Scientist: The target is an acyl carrier protein from Mycobacteriaceae: MDETQSNSNLPEGTQPAGAPAPRPDLTVAEMREWLRKAVATATSQSPDAIDETTPLIELGLSSRDAVAMASDIEDLTGVTLTATVLFRHPTIESLATVIIEGEPEPPSTDDEDWSRTAT

The starting design is a 67-residue minibinder: SPPPMSNREIKAVVRSSADDFLREYGDRAAPTVAEVIRTLDEGGLSEAAINRAFRLLKQLLRWLRAN

Folding the sequences together gives this model.
Amino acid sequence: MDETQSNSNLPEGTQPAGAPAPRPDLTVAEMREWLRKAVATATSQSPDAIDETTPLIELGLSSRDAVAMASDIEDLTGVTLTATVLFRHPTIESLATVIIEGEPEPPSTDDEDWSRTAT
Amino acid sequence: SPPPMSNREIKAVVRSSADDFLREYGDRAAPTVAEVIRTLDEGGLSEAAINRAFRLLKQLLRWLRAN
């Protein structure tokens, strides 16, 4: 019910007054650092203890923390993070790349007239 | 590198997340959790249903933080 609200709450795509704008200029390296700190905080570990190649579920991230992290990533980057993207790129290393560079679509000859630069 | 999670495994994680929200937030989460469960049950293992359910949980969390 509240999730279908279009009139009585803030409009979709609109951030509350004073909300920070997304950072589309983040690099992969900056995203990896952000993720490491976020995971360290959520799991009560030192950032230095976080292995960027270990799947997040093995690092102790709870399912609620994963939802929260996806929401925080969207606020930070403007990139929508779906469950299938998050869980198919389950390490800090792979997730940071996907967030910044986008999920690689399989090459498709049908997509040659599918202009990625279309405005 | 570990094998990627199947849609069945991802669905199970999303459903578990919904249960955790209901446990933690009770009546405030209940309508959205009901919608999540309905979406997952009706959608089978489709990625669209799984991703819609996950989006509902992100929206719930944003609403909970704002209210």

Where do they meet?

Colleague: The binder's first and third helices lie against a mostly helical target surface running from Ser63 to Arg88. All structures and outcomes here are computed predictions, not measurements.

Scientist: What does F21R/F54M do to the starting design?

Colleague: It is predicted to weaken binding sharply. In the binder's first helix, Phe21 rests on the target's Arg64 and Val67; arginine loses Val67 and brings its positive charge near Arg64. In the third helix, Phe54 covers the target's Val67, Ala70, Thr82 and Ala83, while methionine reaches only Val67 and Ala83. Both repulsion and thinner packing may contribute.

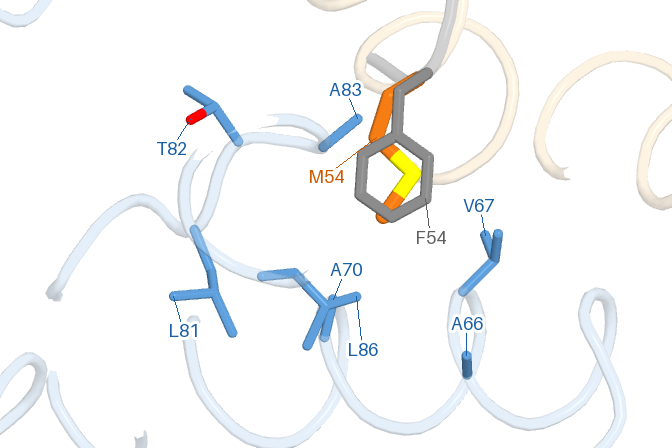
F54M near the target's Val67, Ala70 and Ala83, with the old side chain gray, the new orange and target residues blue. These views use one predicted model apiece and draw its polar contacts as dashes; the description keeps to bonds found in a majority of the models.

Scientist: And K58F/W63N?

Colleague: Predicted binding weakens. The binder's Lys58 forms a salt bridge with the target's Glu74 and a hydrogen bond to its Leu81 backbone. Phenylalanine only packs nearby, although the binder's Arg55 takes over Glu74. Binder position 63 makes no steady contact either way, so the cause is uncertain.

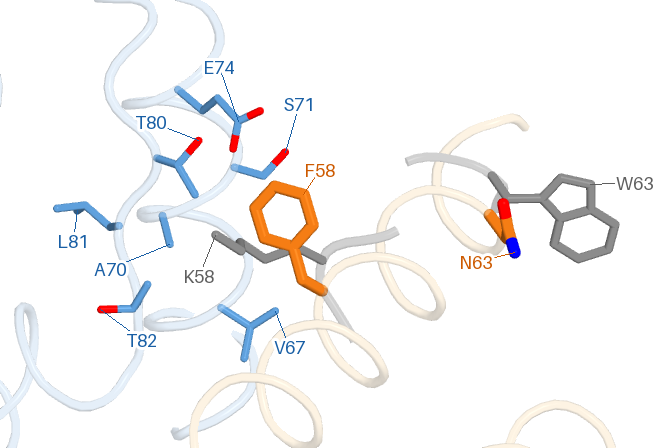
K58F/W63N, with the target's Ala70, Ser71 and Glu74.

Scientist: How about E35I/F54M?

Colleague: This pair is also predicted to weaken binding. Methionine again gives up the target's Ala70 and Thr82. Position 35, in the binder's second helix, stays off the interface, so the missing ring is the likelier cause.

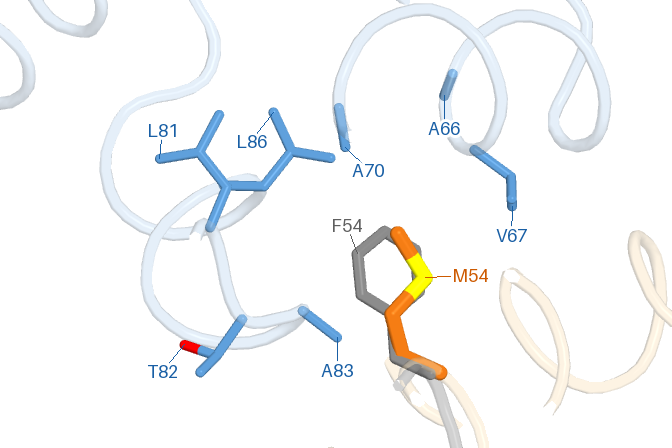
F54M beside the target's Val67, Ala70, Thr82 and Ala83.

Scientist: What happens with I10Y/T32I?

Colleague: Binding is expected to weaken. The binder's Ile10 nestles against the target's Ala83, Thr84 and Phe87, but tyrosine keeps only Phe87, perhaps being too bulky. Binder position 32 has no lasting contact before or after.

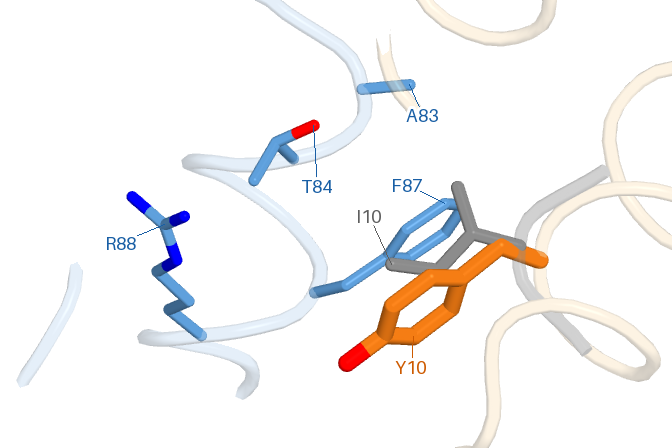
I10Y with the target's Ala83, Thr84 and Phe87.

Scientist: And N51Q/R65G?

Colleague: The prediction is weaker binding. In the third helix, Asn51 hydrogen-bonds to the target's Thr84 and to the backbone of Ala83 and Thr84. Glutamine, one carbon longer, loses those backbone bonds. Glycine at binder position 65 removes a salt bridge to the target's Asp72 and may loosen the helix.

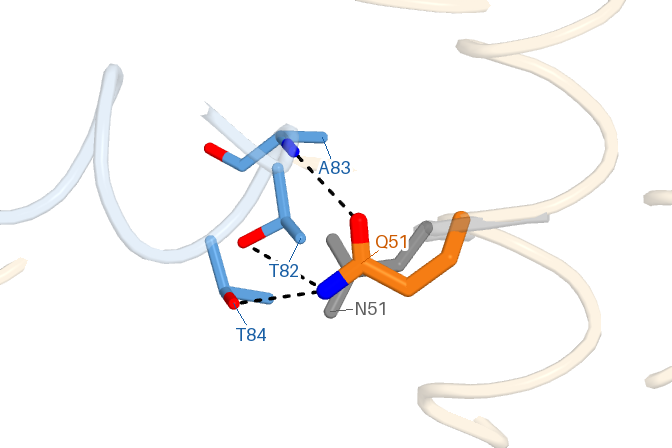
N51Q beside the target's Thr82, Ala83 and Thr84.

Scientist: What about V13I/L45G?

Colleague: It is predicted to strengthen binding, and becomes the working design. Isoleucine, like valine, leans on the target's Phe87, with an extra carbon to offer. Position 45, in a binder loop, stays clear of the target. The binder's Met5 and Ile10 now also reach the target's Arg88, but neither mutation can be credited alone.

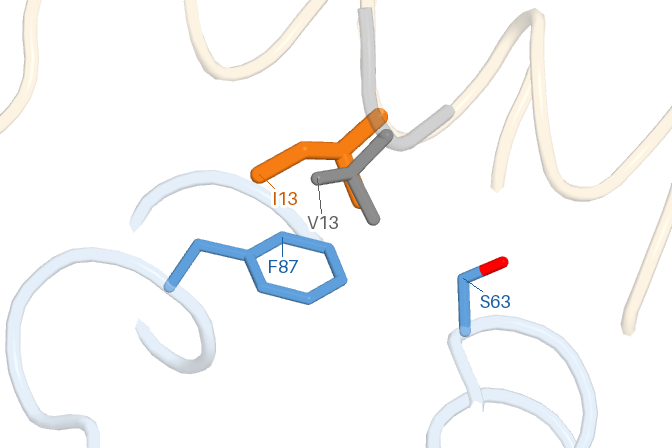
V13I near the target's Ser63 and Phe87.

Scientist: From there, V14F/L57A?

Colleague: Predicted binding weakens greatly. The binder's Val14 only grazes the target's Ala83 and Phe87. Phenylalanine presses on Ala83, while the binder's Ile10 loses that contact and its Met5 and Asn7 lose hydrogen bonds to the target's Arg88, suggesting crowding. Alanine at binder position 57 still meets the target's Val67, with less bulk.

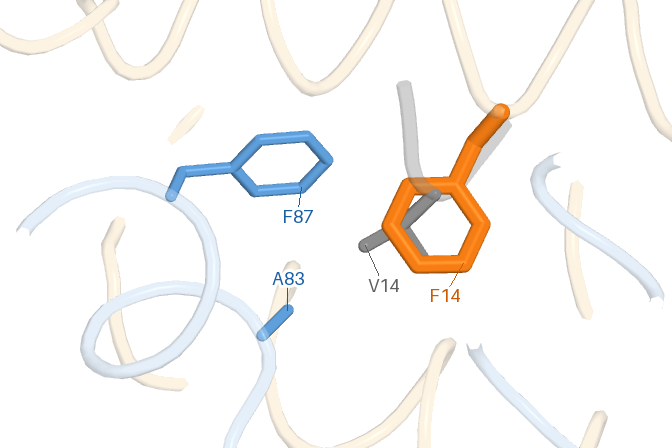
V14F with the target's Ala83 and Phe87.

Scientist: How does I13Y/E47Q fare?

Colleague: It is predicted to weaken binding. Tyrosine reaches beyond the target's Phe87 to Ile57, Ser63 and Ala66, adding backbone hydrogen bonds too. However, neutral glutamine loses the salt bridge from the binder's Glu47 to the target's Arg88, and Arg88's contacts with the binder's Met5, Asn7 and Ile10 also go. The gains apparently cannot compensate.

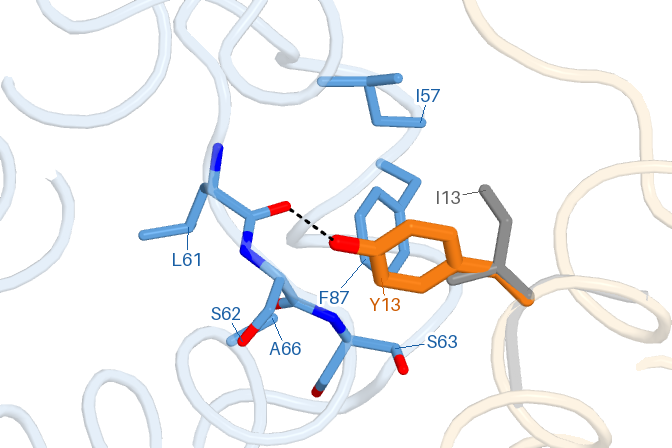
I13Y with the target's Ile57, Ser63 and Phe87, the old binder overlaid on the new pose.

Scientist: And S17W/E24Y?

Colleague: Stronger binding is predicted, so both mutations join the working design. In the first helix, little Ser17 touches only the target's Ser63. Tryptophan also spans Ala66, Val67, Leu86 and Phe87, plausibly burying a hydrophobic patch. Tyrosine at binder position 24 still lies against the target's Arg64, without glutamate's salt bridge.

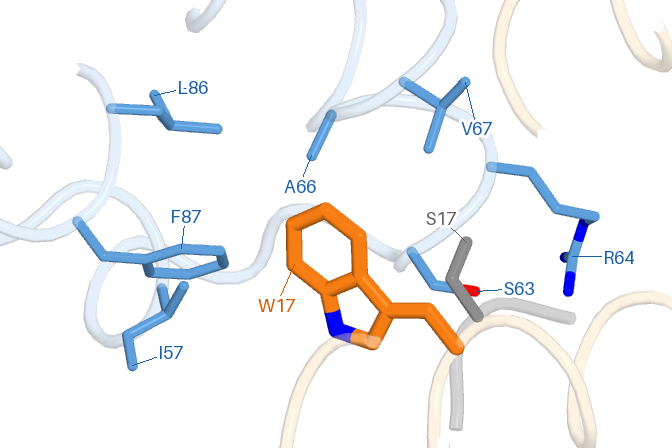
S17W among the target's Ser63, Ala66, Val67, Leu86 and Phe87.

Scientist: What does M5L/N51L do?

Colleague: It weakens predicted binding. Leucine at binder position 51 still touches the target's Thr82 and Thr84, but its side chain cannot hydrogen-bond. In the binder's opening loop, Leu5 keeps the target's Phe87 but loses the backbone bond to Arg88.

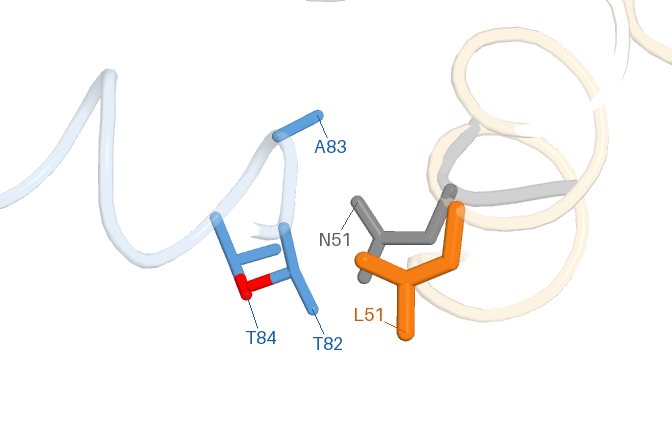
N51L by the target's Thr82, Ala83 and Thr84, with the old binder superimposed.

Scientist: And N7Y/L61V?

Colleague: Binding is predicted to stay about the same, so the working design stands. Tyrosine trades the binder Asn7's hydrogen bond to the target's Arg88 for packing on Thr84 and Arg88. Valine at binder position 61 meets the target's Val67 and Ala68, as leucine does.

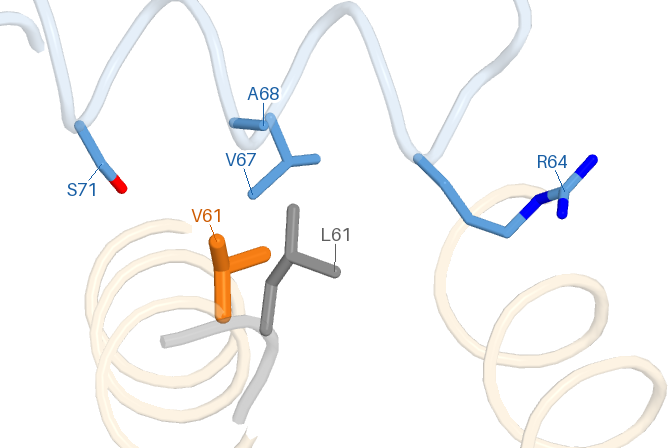
L61V near the target's Val67 and Ala68.

Scientist: What about G45F/K58L?

Colleague: Predicted binding is essentially unchanged, and neither mutation is kept. Binder position 45 remains out of contact. Leucine lies against the target's Val67, Ala70 and Ser71, while the binder's Arg55 inherits lysine's bonds to the target's Glu74 and Leu81. That may compensate, since the K58F design recovers only the Glu74 link.

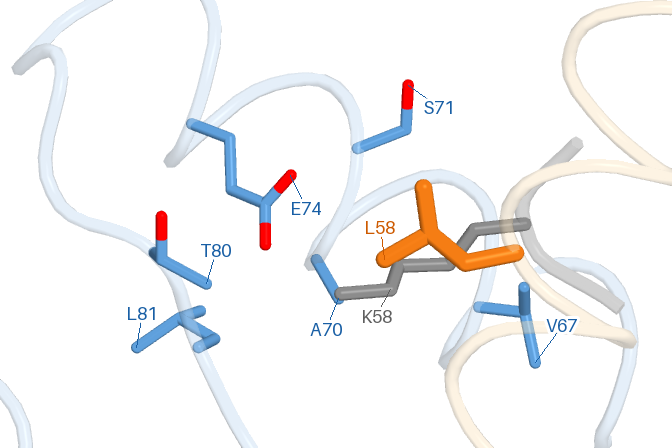
K58L with the target's Val67, Ala70, Ser71 and Glu74.

Scientist: How about F21Y/N51S?

Colleague: A large weakening of binding is predicted. Tyrosine keeps the binder Phe21's contacts with the target's Arg64 and Val67. Short serine, though, just brushes the target's Thr82 and loses all the binder Asn51's hydrogen bonds, making it the likelier cause.

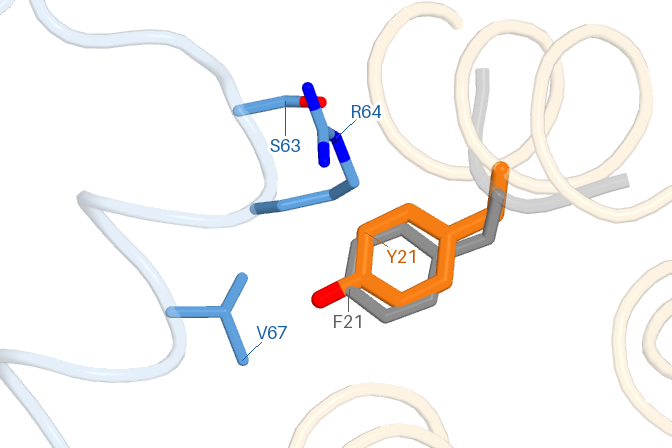
F21Y beside the target's Arg64 and Val67.

Scientist: And I13V/D20N?

Colleague: Together they are predicted to weaken binding. Valine still meets the target's Phe87, with one carbon fewer. The binder's Asp20 hydrogen-bonds to the target's Ser63, whereas uncharged asparagine hardly reaches it. Either could matter.

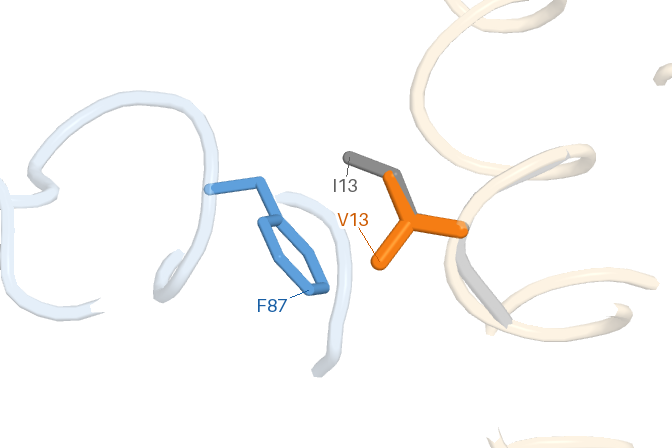
I13V by the target's Phe87, with the old binder overlaid.

Scientist: What comes of I10V/W17S?

Colleague: Predicted binding becomes much weaker. Serine gains a hydrogen bond to the target's Ser63 backbone but abandons Ala66, Val67, Leu86 and Phe87. Valine at binder position 10 no longer reaches the target's Arg88. This fits an important role for tryptophan, without isolating it.

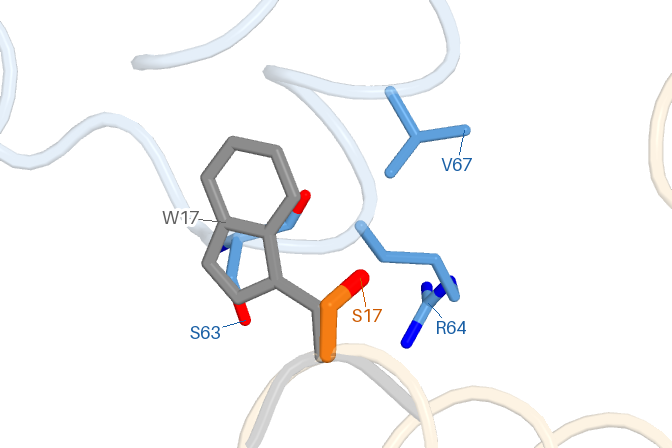
W17S near the target's Ser63, Arg64 and Val67, with the old binder superimposed.

Scientist: And Y25A/F54V?

Colleague: It is predicted to weaken binding substantially. Alanine loses the binder Tyr25's packing against the target's Arg64. Valine keeps only the target's Ala83, releasing Ala70 and Thr82. Two broad rings probably leave gaps that small side chains cannot fill.

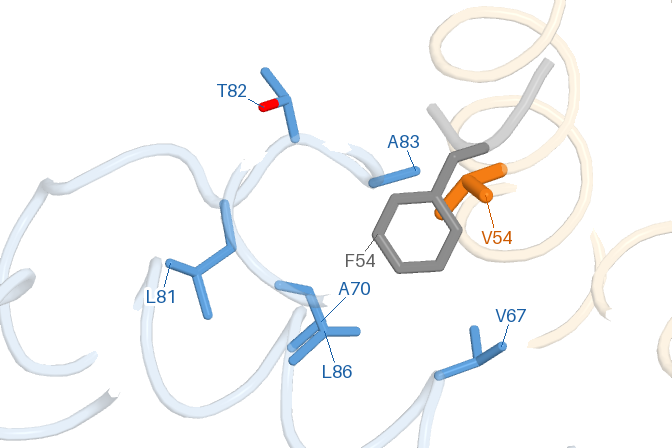
F54V with the target's Ala70, Thr82 and Ala83.

Scientist: Which design is best overall?

Colleague: The one carrying V13I/S17W/E24Y/L45G, with a confidently modelled interface and far stronger predicted binding than the start: SPPPMSNREIKAIVRSWADDFLRYYGDRAAPTVAEVIRTLDEGGGSEAAINRAFRLLKQLLRWLRAN

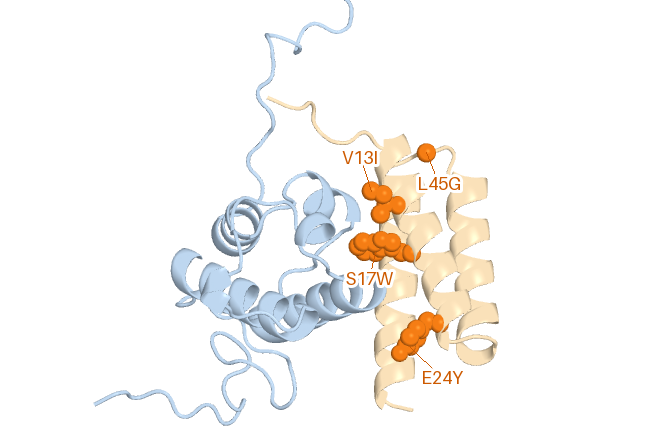
The final complex, target pale blue and binder pale orange, with side chains that differ from the start as orange spheres.

Scientist: So what does this target want from a binder?

Colleague: With the caveat that mutations come in pairs, the predictions favor broad hydrophobic cover with well-placed polar bonds. The binder's Trp17, Phe21 and Phe54 cover the target's surface around Val67, Ala70 and Leu86. Isoleucines at binder positions 10 and 13 flank the target's Phe87, and tyrosines at 24 and 25 lie against its Arg64.

Among polar residues, they favor the binder's Asn51 against the target's Ala83 and Thr84, Asp20 by Ser63, and Glu47 opposite Arg88. Positive side chains on the binder's third helix complement the target's Asp72, Glu74 and Asp75, though position 58 can accommodate leucine.

They argue against shrinking the binder's rings at 17 or 54, replacing its Asn51, adding bulky rings at 10 or 14, or placing positive charge beside the target's Arg64.